# Nanobody design against the RQC P-site tRNA stabilizing factor

The starting design is a 126-residue nanobody (VHH) that sits with all three of its binding loops against the RQC P-site tRNA stabilizing factor from Bacillota. The structures and binding effects described here are model predictions, and experiments might show something different.

Target sequence, possibly one domain of the protein: MRLDKYLKTARILKRREAAKELALQSRIWINDRIAKPSSEVHIGDQIRIRFGYRLLEIQVMDIQKQVSKQNAQTLFEVIKEEKIDEED

Starting design: QVQLQESGGGLVQAGGSLRLSCAASGNTSSINLTGWYRQAPGKERELVASIYRNGNTNYADSVKGRFTISRDNAKNTVYLQMNSLKPEDTAVYYCAADEALIPILGGPNGVGYDYWGQGTQVTVSS

In silico complex, binder last:
């Protein structure tokens, strides 16, 4: 599944356009490699997302084409969130 | 729709404690992130603490070790236990909640939670 679709479907981001923009700005990593909106996501992948001065790390637990808002949490596990000082 | 109502603010002496409550009502099963923010007069609103649906938490450096965020799922309520309060903690405290894990409406600079409470005043006297 495309990265931008996965992040929207899992309710990690509200809009697919937000996921696409963050990826195009080199703000998303899959397994320590900078990702594109079209990058393929696999179960077990580590995804890091930078937004502002914060970094969220999640692990992909499952991939589904559609999921309810209430069940979207089953698609990932939050590993950590940390503050990043001043760096882009 | 979700409504958030804060309570537990007030006046307290430095070194004292307060417990803030954020009671959520409505379609609360879709909430993935709840946070406490504060705004002192003349300052920007800042994150104090947040809790994800899975229980992971995050704290501002200025409150680590003094404040604890927790959740009671049976009451749909998120708490902020504030210990060892300082005059610098004086602010209006806001509860915020979001249906997404990252509260961005669009673009990397557009931070916004779906739902906000009206705020509760915390005043810490020296």

Residues are numbered sequentially along each chain, not by an antibody scheme. In the binder's CDR3, Leu101 and Ile102 lie on a hydrophobic target surface that includes Ile12, Phe51, Leu56 and Phe76, while Asp98, Glu99 and Asp114 pair with target lysines. CDR2 meets the target strand running from Glu77 to Glu81, and CDR1 rests against the helix bearing Lys69 and Gln70.

Each variant makes one replacement in the binder and is compared with the reference, meaning the best design so far. The first reference is the starting design.

Variant 1. The replacement p.Asn32Glu changes a CDR1 asparagine that only grazes target Arg11 and Gln73. Carrying it, the binder is predicted to attach less firmly. The model finds no reliable placement for this variant, so its contacts are unknown. A negative charge may be unwelcome at this site despite the nearby arginine.

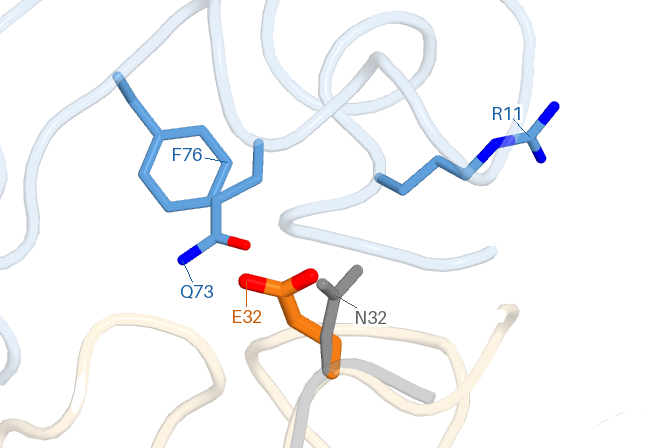
Close-up of p.Asn32Glu, with the old side chain in gray, the new one in orange, and target Arg11, Gln73 and Phe76 in blue. The close-ups each come from a single predicted structure, whose polar contacts are dashed; the description keeps to bonds found in a majority of the models.

Variant 2. In CDR3, p.Glu99Arg reverses the charge of a residue that forms a salt bridge with target Lys69. Relative to the reference, predicted binding deteriorates. The binder's position becomes uncertain, probably because an attraction to the lysine gives way to repulsion.

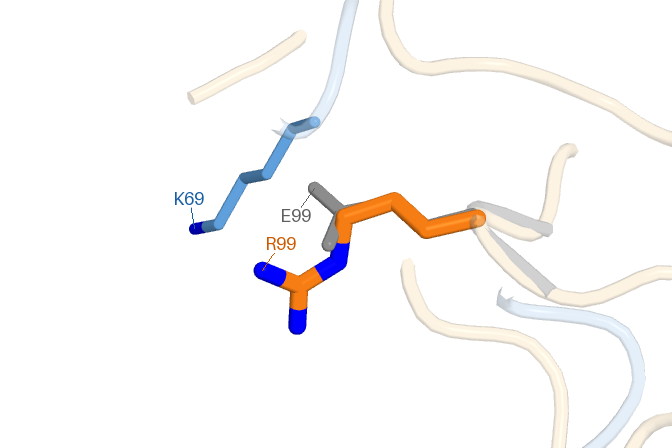
The p.Glu99Arg site beside target Lys69.

Variant 3. The replacement p.Leu105Val shortens a CDR3 side chain that rests against target Lys14. What it does in the model is leave binding about as it was, so the reference keeps leucine. Valine only brushes Lys14, which suggests that leucine's full reach is not needed.

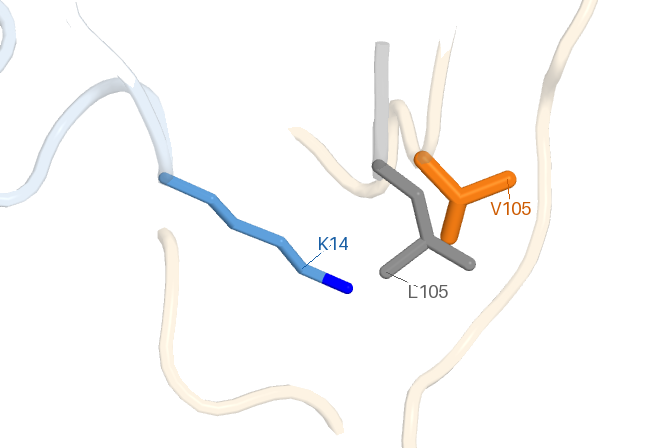
The p.Leu105Val site with target Lys14.

Variant 4. With p.Leu101Phe, an aromatic ring replaces a CDR3 leucine nestled among target Ile12, Leu56, Phe76 and Val78. The leucine's backbone also hydrogen-bonds to the backbone of target Arg11 and Ile12. The resulting binder is expected to grip less firmly than the reference. No dependable arrangement emerges; the larger, rigid ring may fit this surface poorly and disturb the backbone pairing.

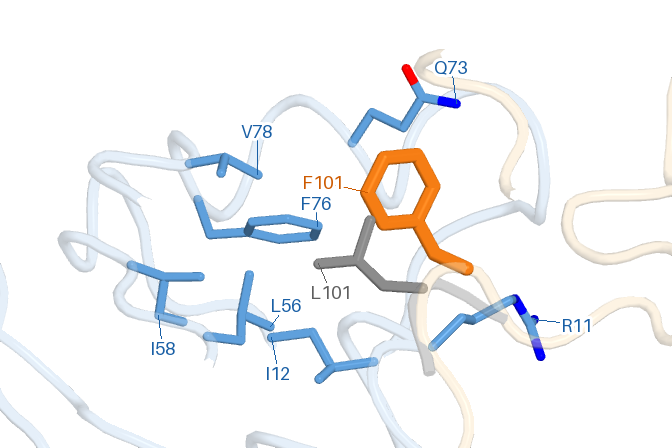
View of p.Leu101Phe among target residues including Ile12, Leu56, Phe76 and Val78.

Variant 5. In CDR2, p.Tyr52Thr replaces a tyrosine that lies against target Val78 and Glu81 and hydrogen-bonds to the latter. If the binder undergoes this replacement, its complex is predicted to form less readily. The new contacts cannot be assigned with confidence. Threonine retains a hydroxyl but is probably too short to cover Val78 and reach Glu81.

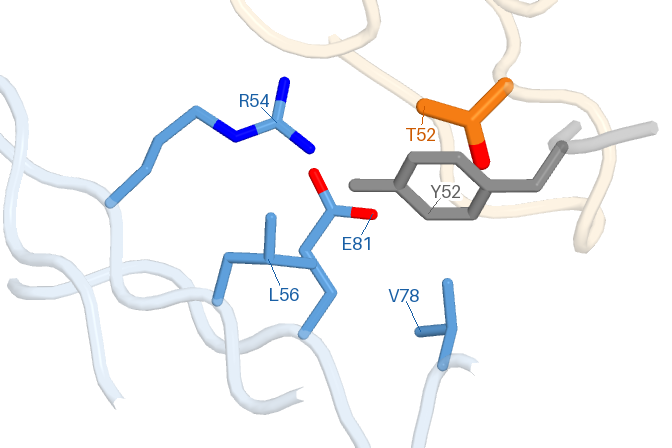
View of p.Tyr52Thr with target Arg54, Leu56, Val78 and Glu81.

Variant 6. The replacement p.Asn32Tyr puts a large aromatic residue where asparagine lightly touches target Arg11 and Gln73. The result is a predicted loss of affinity. The model does not settle on a binding geometry, and one possible reason is that the ring crowds the neighboring target helix.

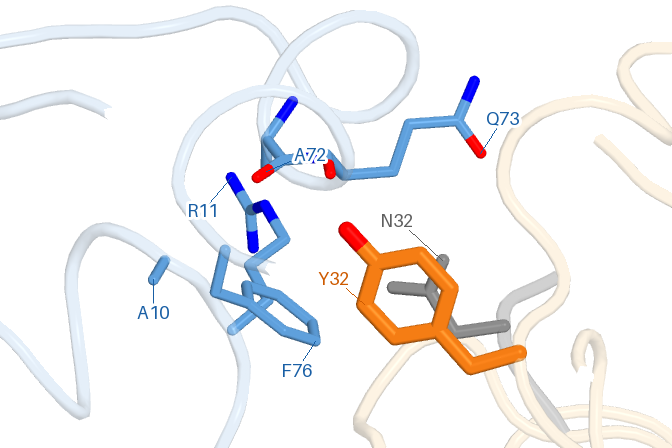
View of p.Asn32Tyr with target Ala10, Arg11, Ala72, Gln73 and Phe76.

Variant 7. The replacement p.Tyr52Phe removes the hydroxyl that bonds to target Glu81 and keeps the ring that meets Val78 and Glu81. With this change, the binder is expected to attach less firmly. Its placement is unreliable, but since only the hydroxyl differs, the hydrogen bond probably matters.

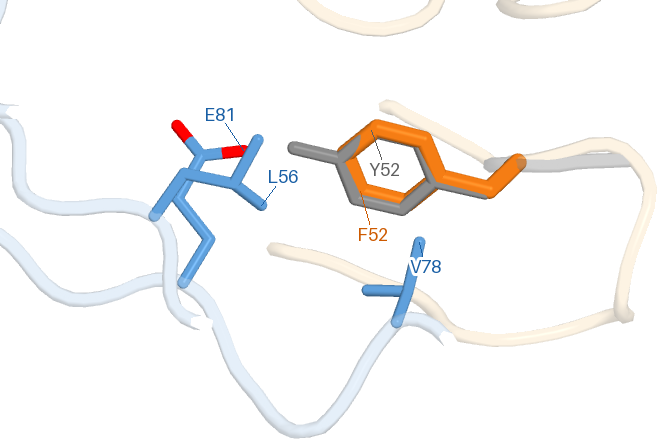
The p.Tyr52Phe variant laid onto the earlier design's pose, with target Leu56, Val78 and Glu81.

Variant 8. In CDR3, p.Asp98Val substitutes a branched hydrophobic residue for an aspartate that forms a salt bridge with target Lys14. Computed binding deteriorates against the reference. No trustworthy complex is obtained. The likely cost is the lost charge pair, although valine could also alter the loop's shape.

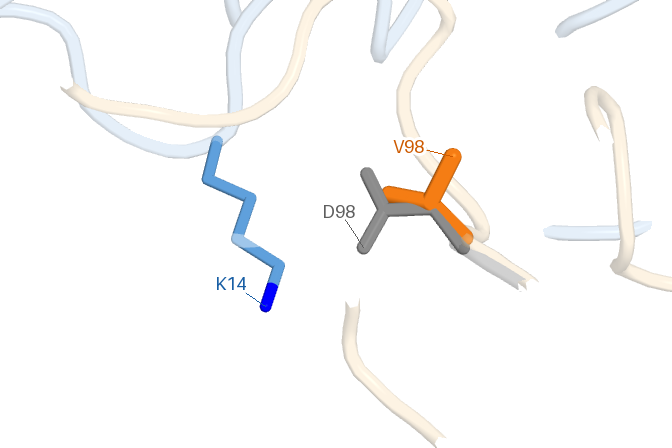
The p.Asp98Val site next to target Lys14.

Variant 9. The replacement p.Tyr52Asn puts a small amide in place of the tyrosine that contacts target Val78 and bonds to Glu81. Its predicted effect is to reduce binding, and the binder's orientation is left unresolved. Asparagine can form hydrogen bonds, but it presumably lacks the reach and packing surface needed here.

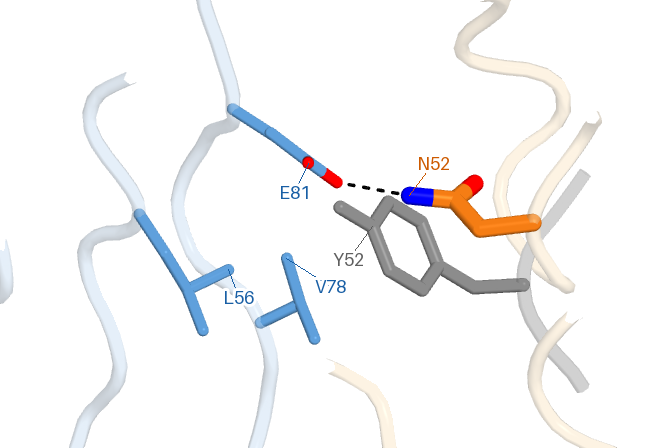
Close-up of p.Tyr52Asn with target Leu56, Val78 and Glu81.

Variant 10. The replacement p.Pro103Asn changes a CDR3 proline that has no consistent contact with the target. It yields a binder predicted to grip less firmly than the reference, with no well-defined bound position. Direct contacts do not explain this. Proline restricts the backbone and may hold the adjacent Leu101 and Ile102 in their binding shape.

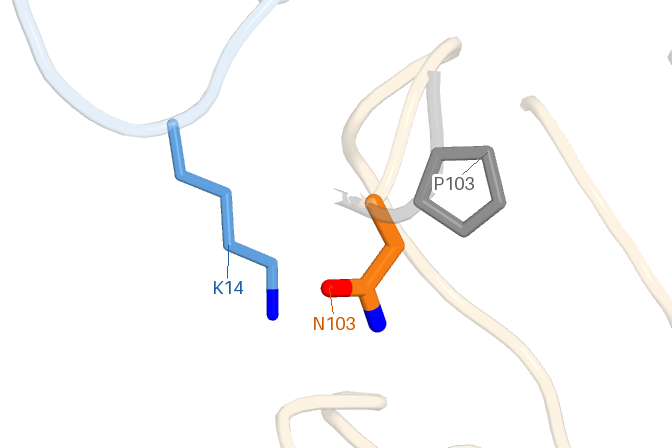
Close-up of p.Pro103Asn with target Lys14.

Variant 11. With p.Leu101Gln, a polar amide replaces the leucine seated against target Ile12, Leu56, Phe76 and Val78. After this replacement, the complex is expected to form less readily. The model cannot place the binder securely. Burying an amide among hydrophobic residues probably costs hydrogen bonds to water without supplying new partners.

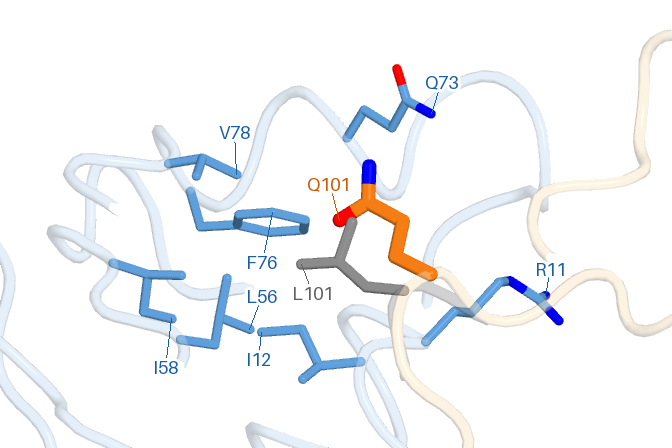
The p.Leu101Gln site among target residues including Ile12, Leu56, Phe76 and Val78.

Variant 12. The replacement p.Leu105Gly removes the side chain that leans on target Lys14. Predicted affinity falls, and the bound geometry is uncertain. Since valine is tolerated here, the position may need some side-chain bulk, or glycine may make the loop too flexible.

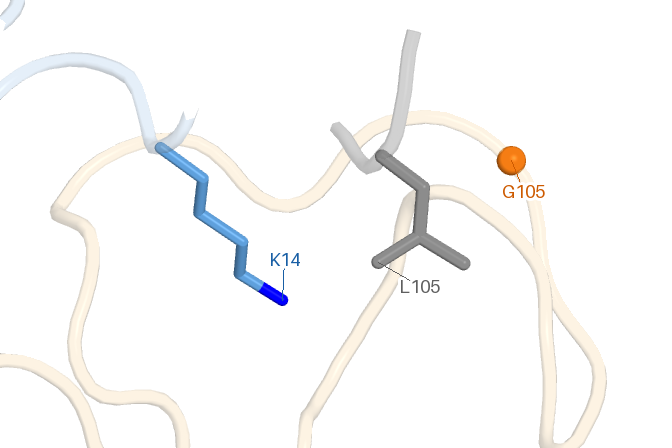
The p.Leu105Gly variant laid onto the earlier design's pose, with target Lys14.

Variant 13. In CDR3, p.Asp114Asn neutralizes another aspartate paired with target Lys14. Carrying it, the binder is predicted to hold the target less firmly. There is no reliable structure from which to read new contacts. Asparagine is nearly the same size as aspartate, so the charge is probably what matters.

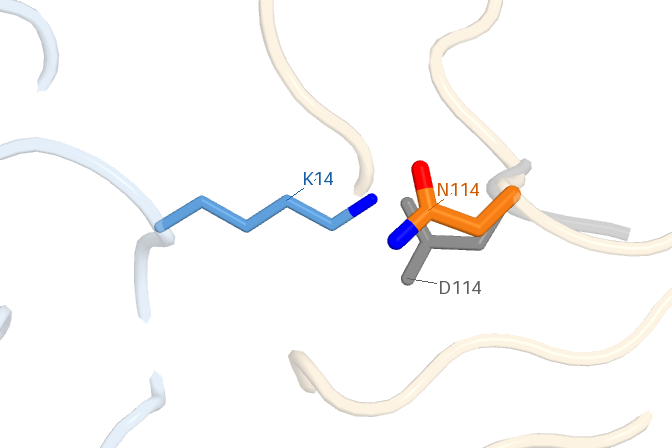
View of p.Asp114Asn beside target Lys14.

Variant 14. The replacement p.Tyr113Phe takes the hydroxyl from a CDR3 tyrosine in marginal contact with target Lys14. Modelled binding persists roughly unchanged, and the replacement is not carried forward. Phenylalanine makes no lasting target contact, so this hydroxyl, unlike that of binder Tyr52, appears to contribute little.

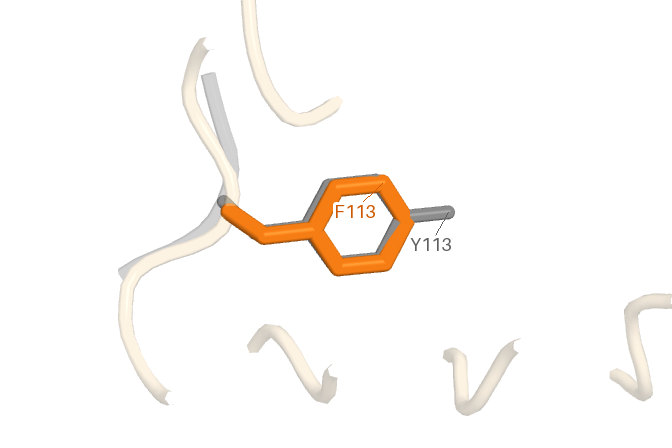
Close-up of p.Tyr113Phe, with no target residue near enough to be drawn.

Variant 15. In CDR2, p.Ser50Phe greatly enlarges a residue that just reaches target Arg54. What this does, according to the model, is reduce binding. No convincing placement is found. The ring may crowd the target or the binder's own loops, but no contacts are available to tell which.

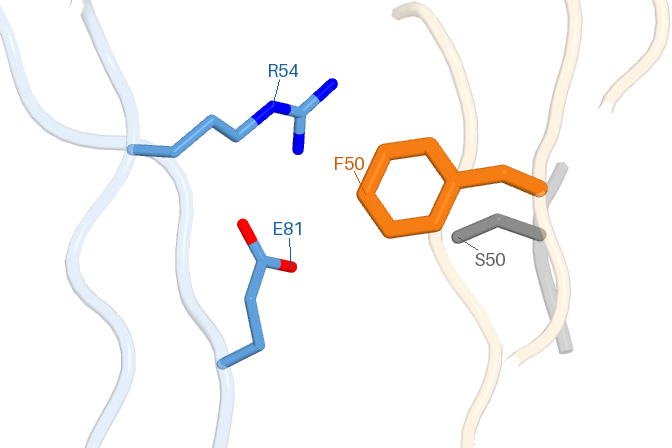
The p.Ser50Phe site with target Arg54 and Glu81.

Variant 16. The replacement p.Asn32Gln adds a methylene to the CDR1 amide that skims target Arg11 and Gln73. It yields a binder predicted to grip far more firmly, and this becomes the reference. Gln32 lightly touches target Lys69, Gln73 and Phe76, while binder Ala100 loses its packing against target Leu13. Such modest changes do not explain so large a gain. Given the glutamate and tyrosine results, the site plausibly suits extra reach in a slender, uncharged side chain.

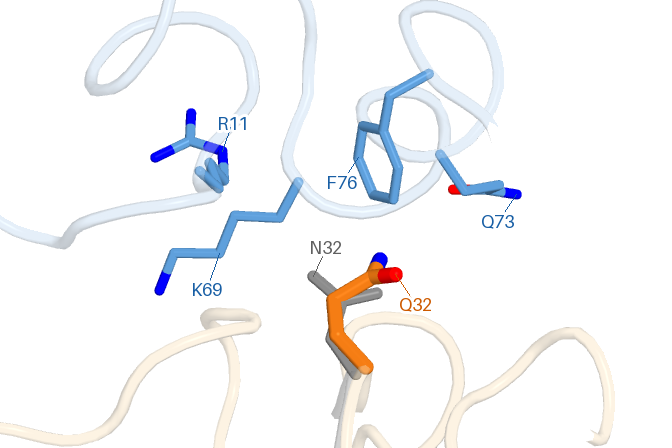
Close-up of p.Asn32Gln with target Arg11, Lys69, Gln73 and Phe76.

Variant 17. The replacement p.Tyr52Ser is made in the Gln32 reference, where the tyrosine lies against target Leu56, Val78 and Glu81 and hydrogen-bonds to Glu81. With serine there, the complex is predicted to form less readily. Ser52 has no stable target contact. Binder Asn54 also loses its hydrogen bonds to target Glu77 and the Val78 backbone, and binder Asn56 loses its bond to the target Ile79 backbone. Elsewhere, binder Gln32 gains packing against target Arg11 and a hydrogen bond to the Lys69 backbone, and binder Ala100 again meets target Leu13. These gains evidently fall short, suggesting that the tyrosine holds much of CDR2 against the strand.

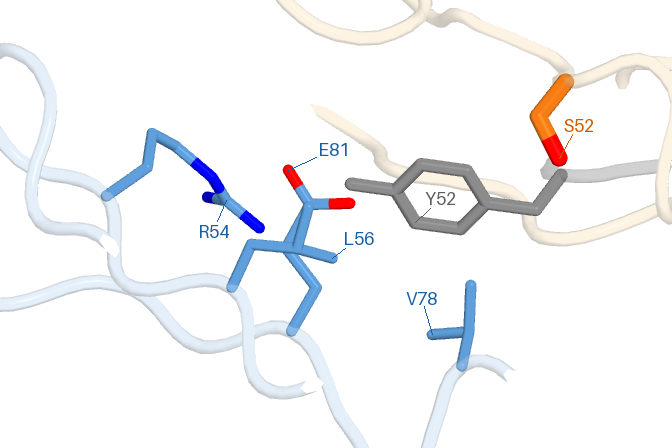
Close-up of p.Tyr52Ser with target Arg54, Leu56, Val78 and Glu81.

Variant 18. Also in the Gln32 reference, p.Asn56Val replaces a CDR2 asparagine that contacts target Val78 and hydrogen-bonds to the Ile79 backbone. The result is a large predicted gain in affinity, and the design with both Gln32 and Val56 becomes the reference. Val56 lies across target Val78, Ile79 and Lys80. Packing is lost between binder Glu99 and target Lys69, though their salt bridge remains, and between binder Leu105 and target Phe51. Broader nonpolar contact with the strand seems to outweigh these losses and the missing hydrogen bond.

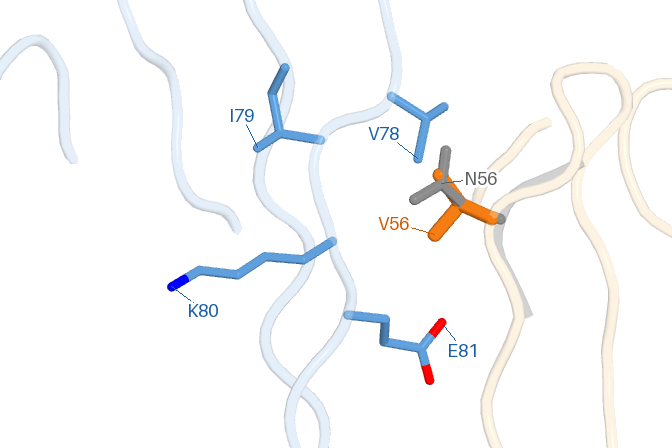
View of p.Asn56Val with target Val78, Ile79, Lys80 and Glu81.

Variant 19. The replacement p.Val56Ala trims the valine spanning target Val78, Ile79 and Lys80 to a methyl side chain. Carrying it, the binder is expected to attach less firmly, so the reference keeps valine. Alanine makes only glancing contact with Val78. This supports the idea that valine helps by covering the strand and that being nonpolar is not enough.

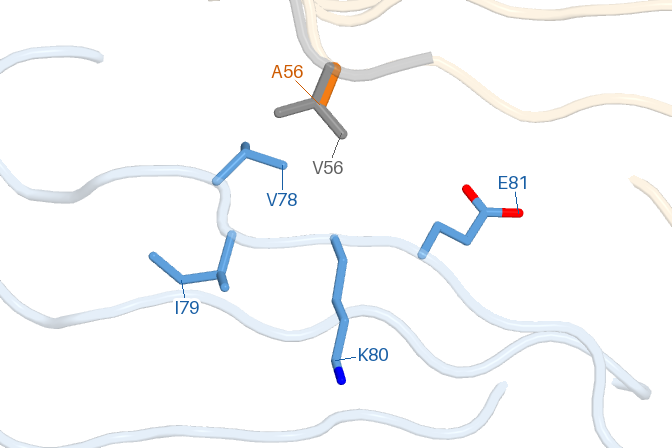
View of p.Val56Ala with target Val78, Ile79, Lys80 and Glu81.

The best design overall is variant 18, which carries p.Asn32Gln and p.Asn56Val. It is predicted to bind far better than the starting design, and its interface is modelled with confidence.

Final design: QVQLQESGGGLVQAGGSLRLSCAASGNTSSIQLTGWYRQAPGKERELVASIYRNGVTNYADSVKGRFTISRDNAKNTVYLQMNSLKPEDTAVYYCAADEALIPILGGPNGVGYDYWGQGTQVTVSS

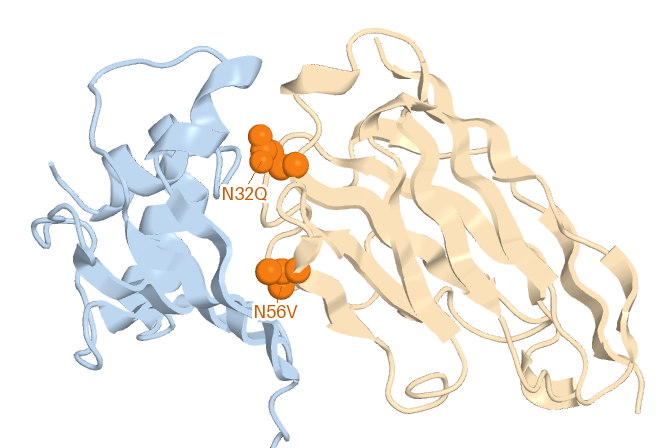
The whole final complex, with the target in pale blue, the binder in pale orange, and the side chains changed by p.Asn32Gln and p.Asn56Val as orange spheres.

Against this target, the predictions favor a CDR3 with a hydrophobic center flanked by acidic residues. Binder Leu101 and Ile102 pair with the target backbone around Ile12 and cover the adjoining nonpolar surface, where leucine at 101 suits better than phenylalanine or glutamine. Binder Asp98 and Asp114 engage target Lys14, and binder Glu99 engages target Lys69. Proline is favored at binder position 103, perhaps for loop shape, while position 105 accepts leucine or valine and position 113 accepts tyrosine or phenylalanine.

Along the target strand from Glu77 to Glu81, the predictions favor both the ring and the hydroxyl of binder Tyr52, together with the nonpolar bulk of Val56. The final model also has binder Arg53, Asn54, Asn58 and Asp61 making polar contacts with target Gln73, Glu77, Glu81 and Lys83, respectively, although no variant tests those positions. In CDR1, the preferred residue at 32 is glutamine, a longer neutral amide.

The binder changes to avoid, on these predictions, are removing the negative charge at 98, 99 or 114, replacing Tyr52, placing a large ring at 32, 50 or 101, introducing glutamate at 32, and cutting back to alanine at 56 or glycine at 105.